# Tuning a minibinder against a bacterial Aha1-like protein

The target was the bacterial Activator of Hsp90 ATPase homologue 1/2-like C-terminal domain-containing protein.

Target sequence: MNAVAQVVAKAEMLIRRPIAEVFEAFVDPAITARFWFSRGDARLEAGKRLRWHWDMYGVSQEIEVKDLQTNRRILIEWPNGDSNPSQVEWLFEELPGAGTFVSIRNSGFVGTPEEVIPRVVDATEGFTLVLAGLKACLEHGIALNLVADRFPRGLDG

Starting binder: MSKHKKVELLELEERRGDRVLLKDENSGQTFIATQEEAVELVKIGNAGQYDELEKFEGTEEEFRQ

All structures here were computer models of the target with a binder, and all binding outcomes were predicted from them rather than measured.

## Trial 1: E11V

We began on the binder's first strand, with the starting design as the baseline. Here E11 lay against the target's K10 and formed salt bridges with both K10 and R105. E11V traded that charge for a small, branched hydrocarbon.

Predicted affinity rose sharply, and this variant became the baseline. The salt bridges were gone, and the valine rested on target V8 and K10. Why might that help? Exposed salt bridges often contribute little, whereas valine favors a strand and can cover nonpolar surface, including the stem of a lysine.

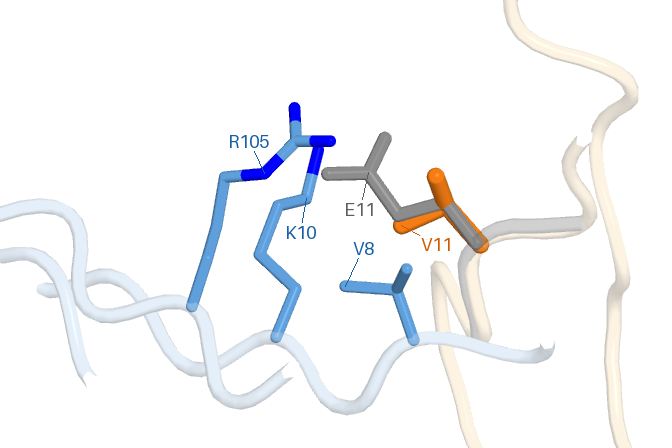
E11V, with the old side chain in gray, the new one in orange, and target V8, K10 and R105 in blue. Only one of the repeated predictions is pictured each time, with dashes for its possible hydrogen bonds; the discussion ignores those that don't recur across predictions.

## Trial 2: R15I

Further along the same strand, R15 leaned on V121 in a target helix. R15I put a compact hydrophobic residue in place of the long, charged one.

The result was a better predicted binder, and the mutation was carried forward. The isoleucine kept the contact with target V121 and also reached T124 and E125. It probably fitted the side of that helix more snugly, with less flexibility to give up than arginine.

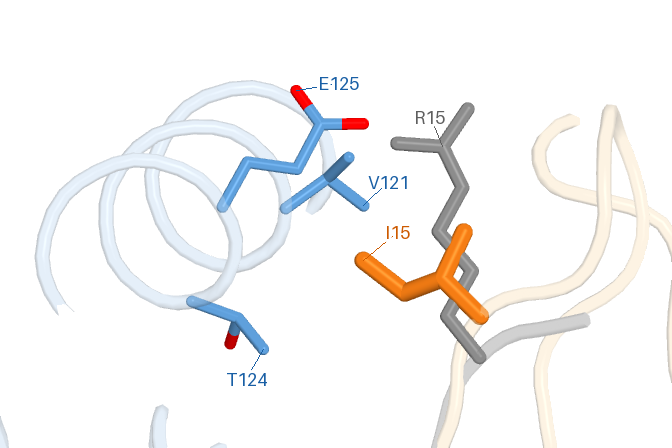
R15I beside target V121, T124 and E125.

## Trial 3: K43R

Next came the binder's first helix, where K43 touched target P113 and paired with the negative charge of E114. K43R changed the side chain's shape while keeping it positive.

Predicted affinity hardly moved, so the baseline kept its lysine. Arginine preserved the salt bridge but lost the proline contact, which suggested that the charge pair mattered more than the exact packing.

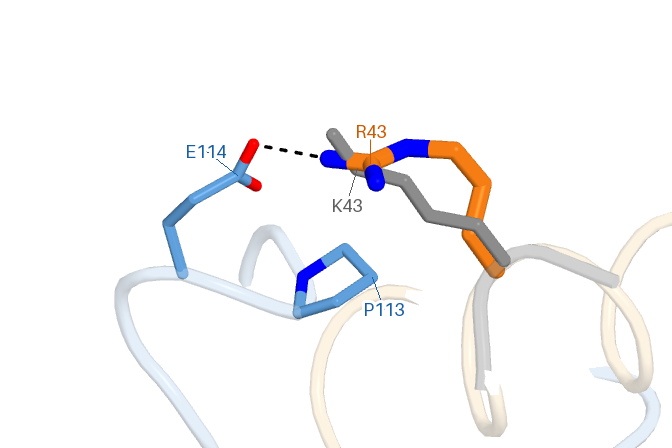
K43R with target P113 and E114.

## Trial 4: L12I

Back on the first strand, L12 had two jobs. Its backbone hydrogen-bonded to target V8, and its side chain nestled against target V120, V121 and T124. L12I moved just one methyl group.

That brought a large predicted loss, and leucine stayed. The variant could not be placed reliably on the target, so there were no new contacts to read. Isoleucine branches right beside the backbone, and that shape may have been unable to reach the helix while keeping the strands paired.

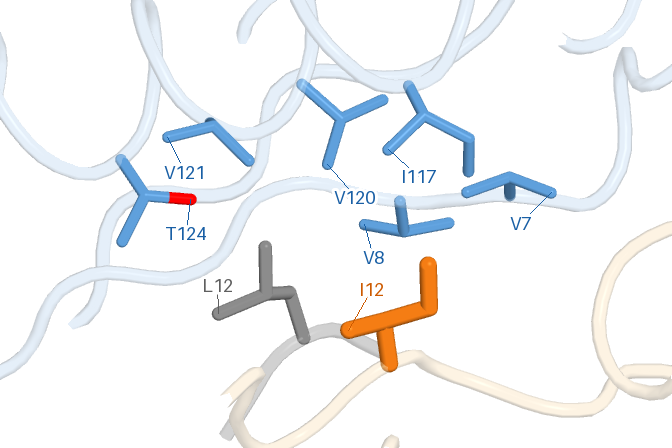
L12I among target V7, V8, I117, V120, V121 and T124.

## Trial 5: N46R

N46, in the binder's first helix, touched target A3 and hydrogen-bonded to the backbone of A3 and A5. N46R replaced its short amide with a long, positive side chain.

This variant was expected to be a much weaker binder and was set aside. No dependable bound arrangement emerged. Plausibly, asparagine had the length and geometry to meet the backbone of that target loop, and arginine overshot it.

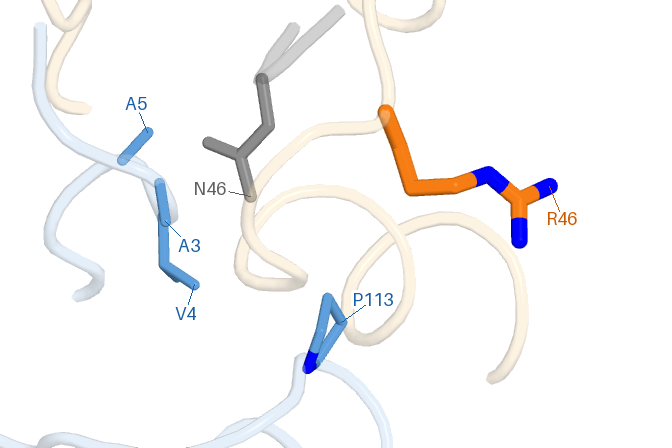
N46R laid onto the baseline's pose, near target A3, V4, A5 and P113.

## Trial 6: A38D and V39I

Two neighbors in that helix changed together. A38 sat against target I117, while V39 touched target P113, E114 and I117. A38D introduced a negative charge, and V39I added a carbon.

The modelled interaction became far weaker, and neither mutation was kept. The binder's position was left uncertain. A carboxylate pressed against a hydrophobic residue would be costly, but the larger isoleucine might also have crowded the patch, and this trial could not separate the two.

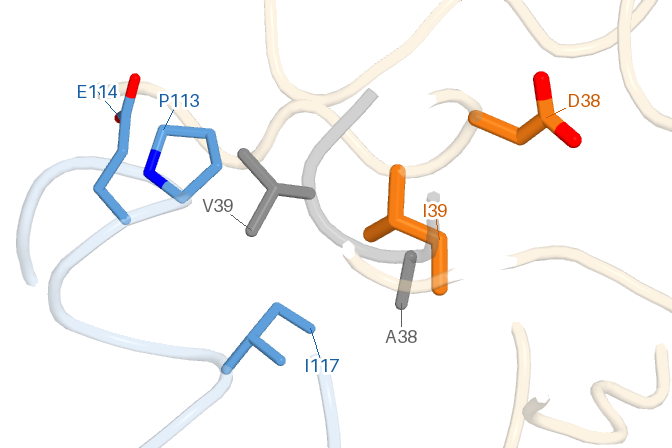
A38D and V39I superimposed on the baseline's pose, with target P113, E114 and I117.

## Trial 7: L22G

On the binder's second strand, L22 only grazed target V7. L22G removed the side chain altogether.

Predicted affinity fell steeply, and the baseline was unchanged. The variant had no convincing placement, which the loss of such a slight contact hardly explained. The cause may have lain within the binder, since glycine loosens a strand and the leucine could have supported the fold.

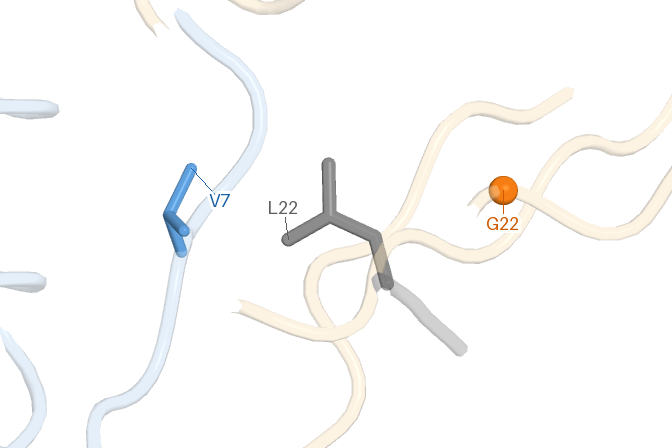
L22G overlaid on the baseline's pose, next to target V7.

## Trial 8: K43Y

We returned to binder K43, which lay on target P113 and formed the salt bridge with E114. This time, K43Y installed a neutral aromatic ring.

It made a far poorer predicted binder, with no trustworthy model of the complex, and was dropped. Recall that arginine had been tolerated here. Together, the two variants pointed to a need for positive charge opposite target E114, although the ring's bulk could also have interfered.

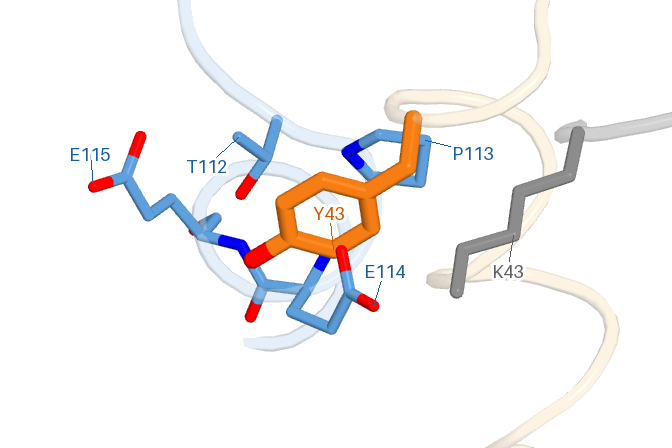
K43Y placed on the baseline's pose, with target T112, P113, E114 and E115.

## Trial 9: V11K

In the baseline, the first strand's V11 rested against target K10. V11K gave this position a charge again, opposite in sign to the original glutamate.

The predicted loss was large, so valine remained. The lysine touched target V8 but came close to the positive R105, and binder L9 lost its own contact with V8. Repulsion was a likely contributor. With valine ahead of both charged residues, this site seemed to prefer a nonpolar side chain suited to a strand.

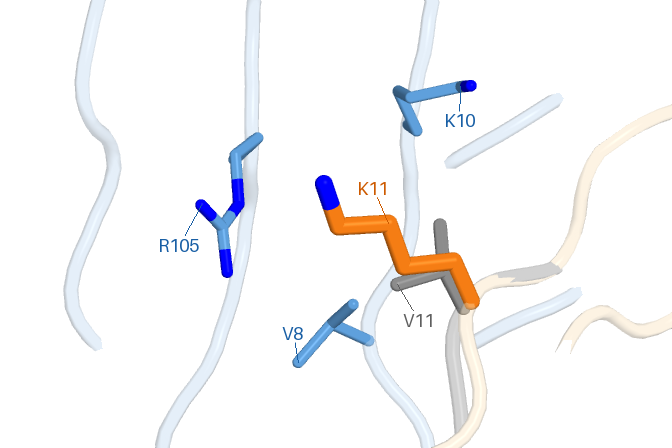
V11K alongside target V8, K10 and R105.

## Trial 10: E8A

In the loop just before the first strand, binder E8 made a backbone hydrogen bond with target Q6. E8A trimmed its acidic side chain to a methyl group.

The modelled interaction was about as strong as before, and the baseline retained glutamate. Alanine made the same bond. Because only main-chain atoms took part, the side chain presumably had little to contribute.

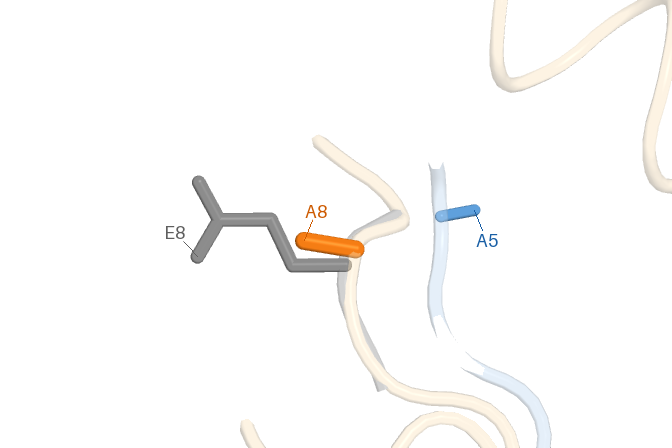
E8A near target A5.

## Trial 11: L12V

Binder L12, as we saw, linked the backbone of target V8 with the helical patch of V120, V121 and T124. L12V shortened it by a carbon.

Predicted affinity dropped a long way, and the mutation was discarded. As with isoleucine, the binder found no well-defined position. Both residues branch next to the backbone, so being hydrophobic was apparently insufficient without leucine's reach and shape.

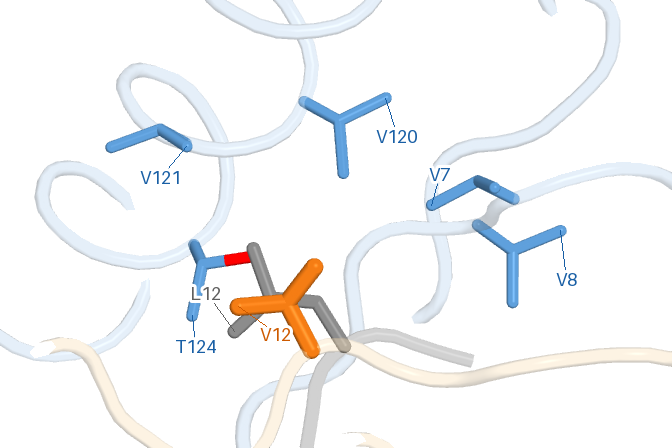
L12V with target V7, V8, V120, V121 and T124.

## Trial 12: Q49E

Q49 lay in a binder loop and had no lasting contact with the target. Q49E turned its amide into an acid of nearly the same size.

There was no appreciable predicted gain or loss, and the baseline stood. The glutamate did not engage the target either, so its charge probably just faced solvent.

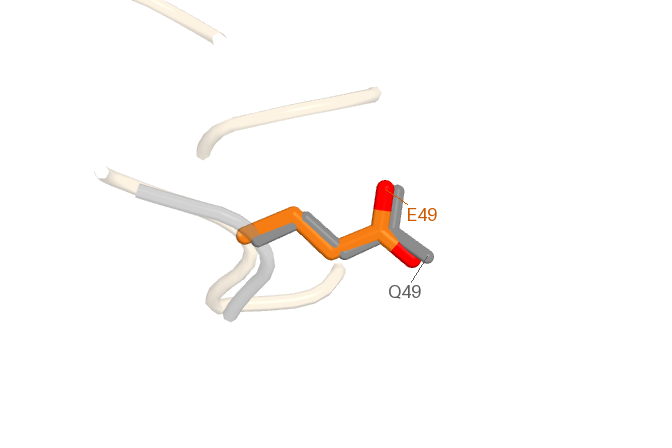
Q49E, with no target residue near enough to be drawn.

## Trial 13: Q35W and A38W

On the binder's first helix, Q35 touched target V121, and A38, about a turn away, touched target I117. Q35W and A38W put the largest amino acid at both positions.

The double variant was expected to bind far more weakly and was not carried forward. Its location on the target could not be established. Two indole rings may have been too much for the space between the helices, though neither was tested alone.

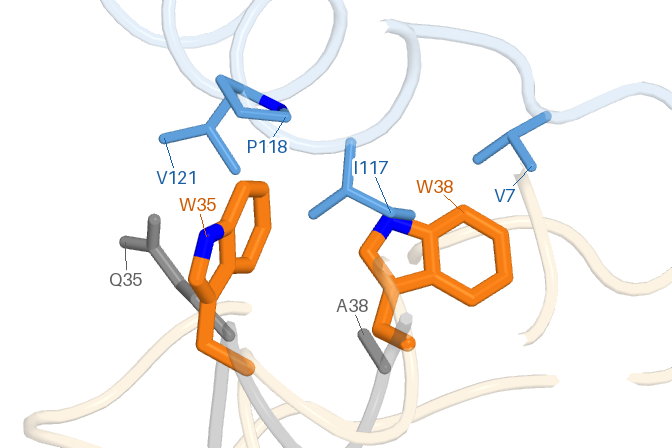
Q35W and A38W laid onto the baseline's pose, among target V7, I117, P118 and V121.

## Trial 14: E13Q and N46M

This pair altered two polar contacts. E13Q neutralized a first-strand residue that formed a salt bridge with target K10. N46M removed the helix amide that hydrogen-bonded to the backbone of target A3 and A5.

The modelled interaction weakened greatly, and both mutations were left behind. The glutamine had no consistent partner, and the methionine merely brushed target V4, although binder Q35 picked up a contact with target I117. Losing the salt bridge, the hydrogen bonds or both could have accounted for the drop.

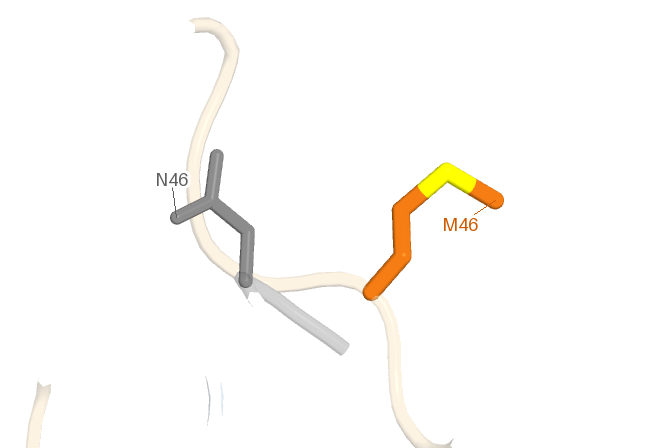
N46M, with the old binder laid onto the new pose and no target residue close enough to be drawn.

## Trial 15: V20L and G45I

V20, on the binder's second strand, just skimmed target V121, while G45, in the first helix, made no regular contact. V20L and G45I added hydrophobic bulk at both places.

Predicted affinity rose, and the pair entered the baseline. The leucine settled against target V121, which binder I15 no longer touched, and the new isoleucine lightly met target A5. Leucine's extra reach may have filled a gap, while replacing glycine may have steadied the helix. Because they arrived together, neither could take the credit alone.

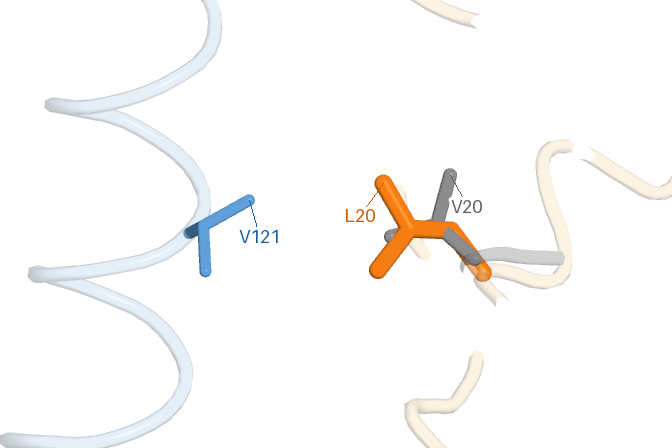
V20L next to target V121.

## Trial 16: V42I

Binder V42 sat on the first helix, against target P113 and I117. V42I extended it by one carbon while keeping its branching.

The variant was an essentially equal predicted binder, so valine was retained. Isoleucine still touched target P113, but now met V7 instead of I117. It looked like an even exchange of one hydrophobic contact for another.

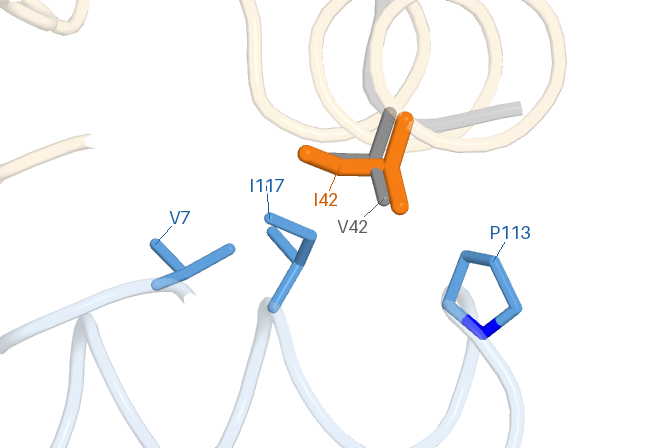
V42I with target V7, P113 and I117.

## Trial 17: L12S and Q35Y

L12S put a small polar residue where the strand's leucine paired with target V8 and covered V120, V121 and T124. Alongside it, Q35Y added a ring at a helix position that touched target I117.

A large predicted loss followed, and the baseline held. The tyrosine reached target I117 and V121, but the serine only grazed K10 and T124, and the binder shifted. Its V7 now made backbone bonds with target V4 and Q6, its E8 left target Q6 for a salt bridge with R105, and its L9 lost its packing. Given the other variants at position 12, losing leucine was the likelier cause, though tyrosine's part was not isolated.

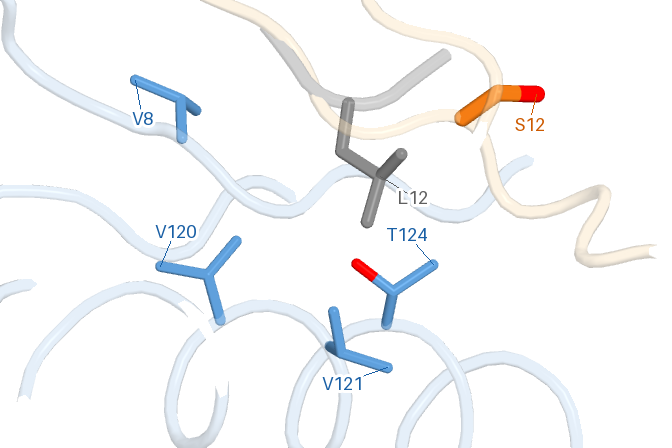
L12S beside target V8, V120, V121 and T124.

## Trial 18: L12R

L12R changed the same leucine alone, offering a long, charged side chain to the patch of target V120, V121 and T124.

This was a much poorer predicted binder and was not adopted. Arginine made no sustained contact, and the strand pairing slipped. Binder V7 and L9 made new backbone bonds to the target, while the bond from binder E8 to target Q6 and the packing of L9 disappeared. Leucine's fit in that largely nonpolar patch seemed to help hold the strands in register.

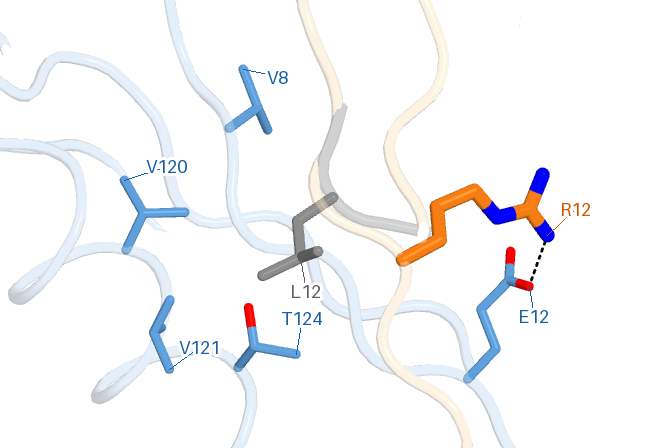
L12R among target V8, E12, V120, V121 and T124.

## Trial 19: L10K and N46T

Binder L10, on the first strand, made backbone hydrogen bonds with target Q6 and V8. Binder N46 touched target V4 and bonded to the backbone of A5. L10K introduced a charge, and N46T exchanged the amide for a shorter, branched alcohol.

Predicted affinity fell heavily, and neither mutation was kept. The binder moved, leaving only faint contacts from the lysine to target V8 and E12, and from the threonine to target A3 and A5. Binder E8 and L9 lost their hold as well. Lysine may have unsettled the strand, or threonine may have fallen short of the loop's backbone, and the pairing left that question open.

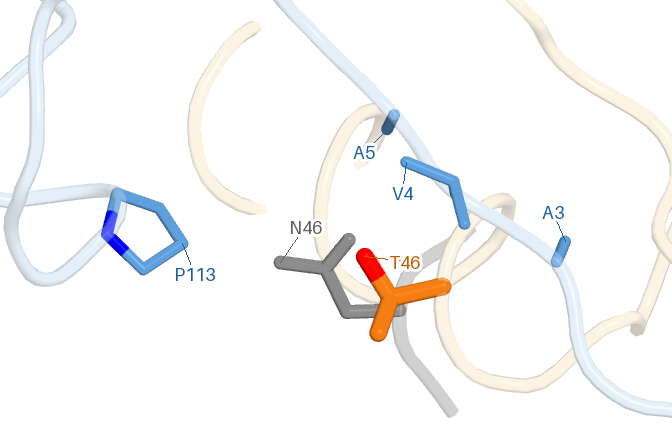
N46T near target A3, V4, A5 and P113.

## The best design and what the target wanted

The best design was the baseline from trial 15, carrying E11V, R15I, V20L and G45I. It was expected to be a far stronger binder than the start, and its interface was modelled with confidence.

Final binder: MSKHKKVELLVLEEIRGDRLLLKDENSGQTFIATQEEAVELVKIINAGQYDELEKFEGTEEEFRQ

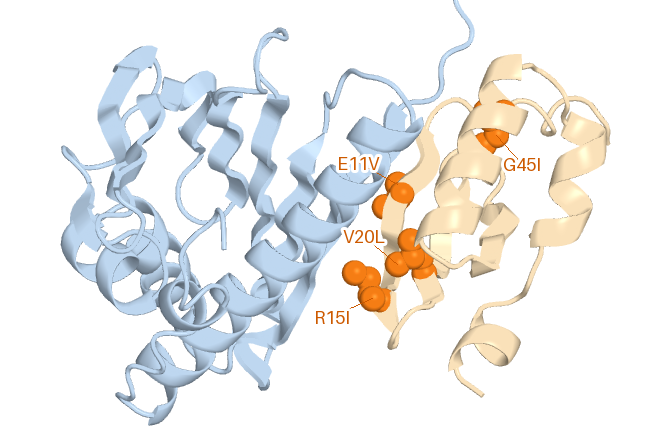
The whole final complex, with the target in pale blue, the binder in pale orange, and side chains that differ from the start as orange spheres.

So what did the predictions favor? First, they favored backbone pairing from binder positions 8, 10 and 12 to target Q6 and V8, with binder L9 lying across those residues. Position 12 called for leucine against target V120, V121 and T124, and even isoleucine and valine were poor substitutes. Valine was preferred to either charge at 11, and isoleucine to arginine at 15. Leucine at 20 and isoleucine at 45 were favored as a pair.

Second, they favored compact nonpolar residues at binder positions 38, 39 and 42, facing target P113 and I117. Beside these belonged a positive residue at 43 for target E114 and an asparagine at 46 for the target loop's backbone. The best design also kept salt bridges from binder E13 to target K10 and from binder E25 to target R105, though neither was tested alone.

The predictions tolerated the changes tried at binder positions 8, 42 and 49. They argued against lysine near target R105, glycine at binder position 22, tyrosine at 43 and arginine at 46. On the less certain evidence of paired mutations, they also discouraged charge at 10, and charge or great bulk at 38.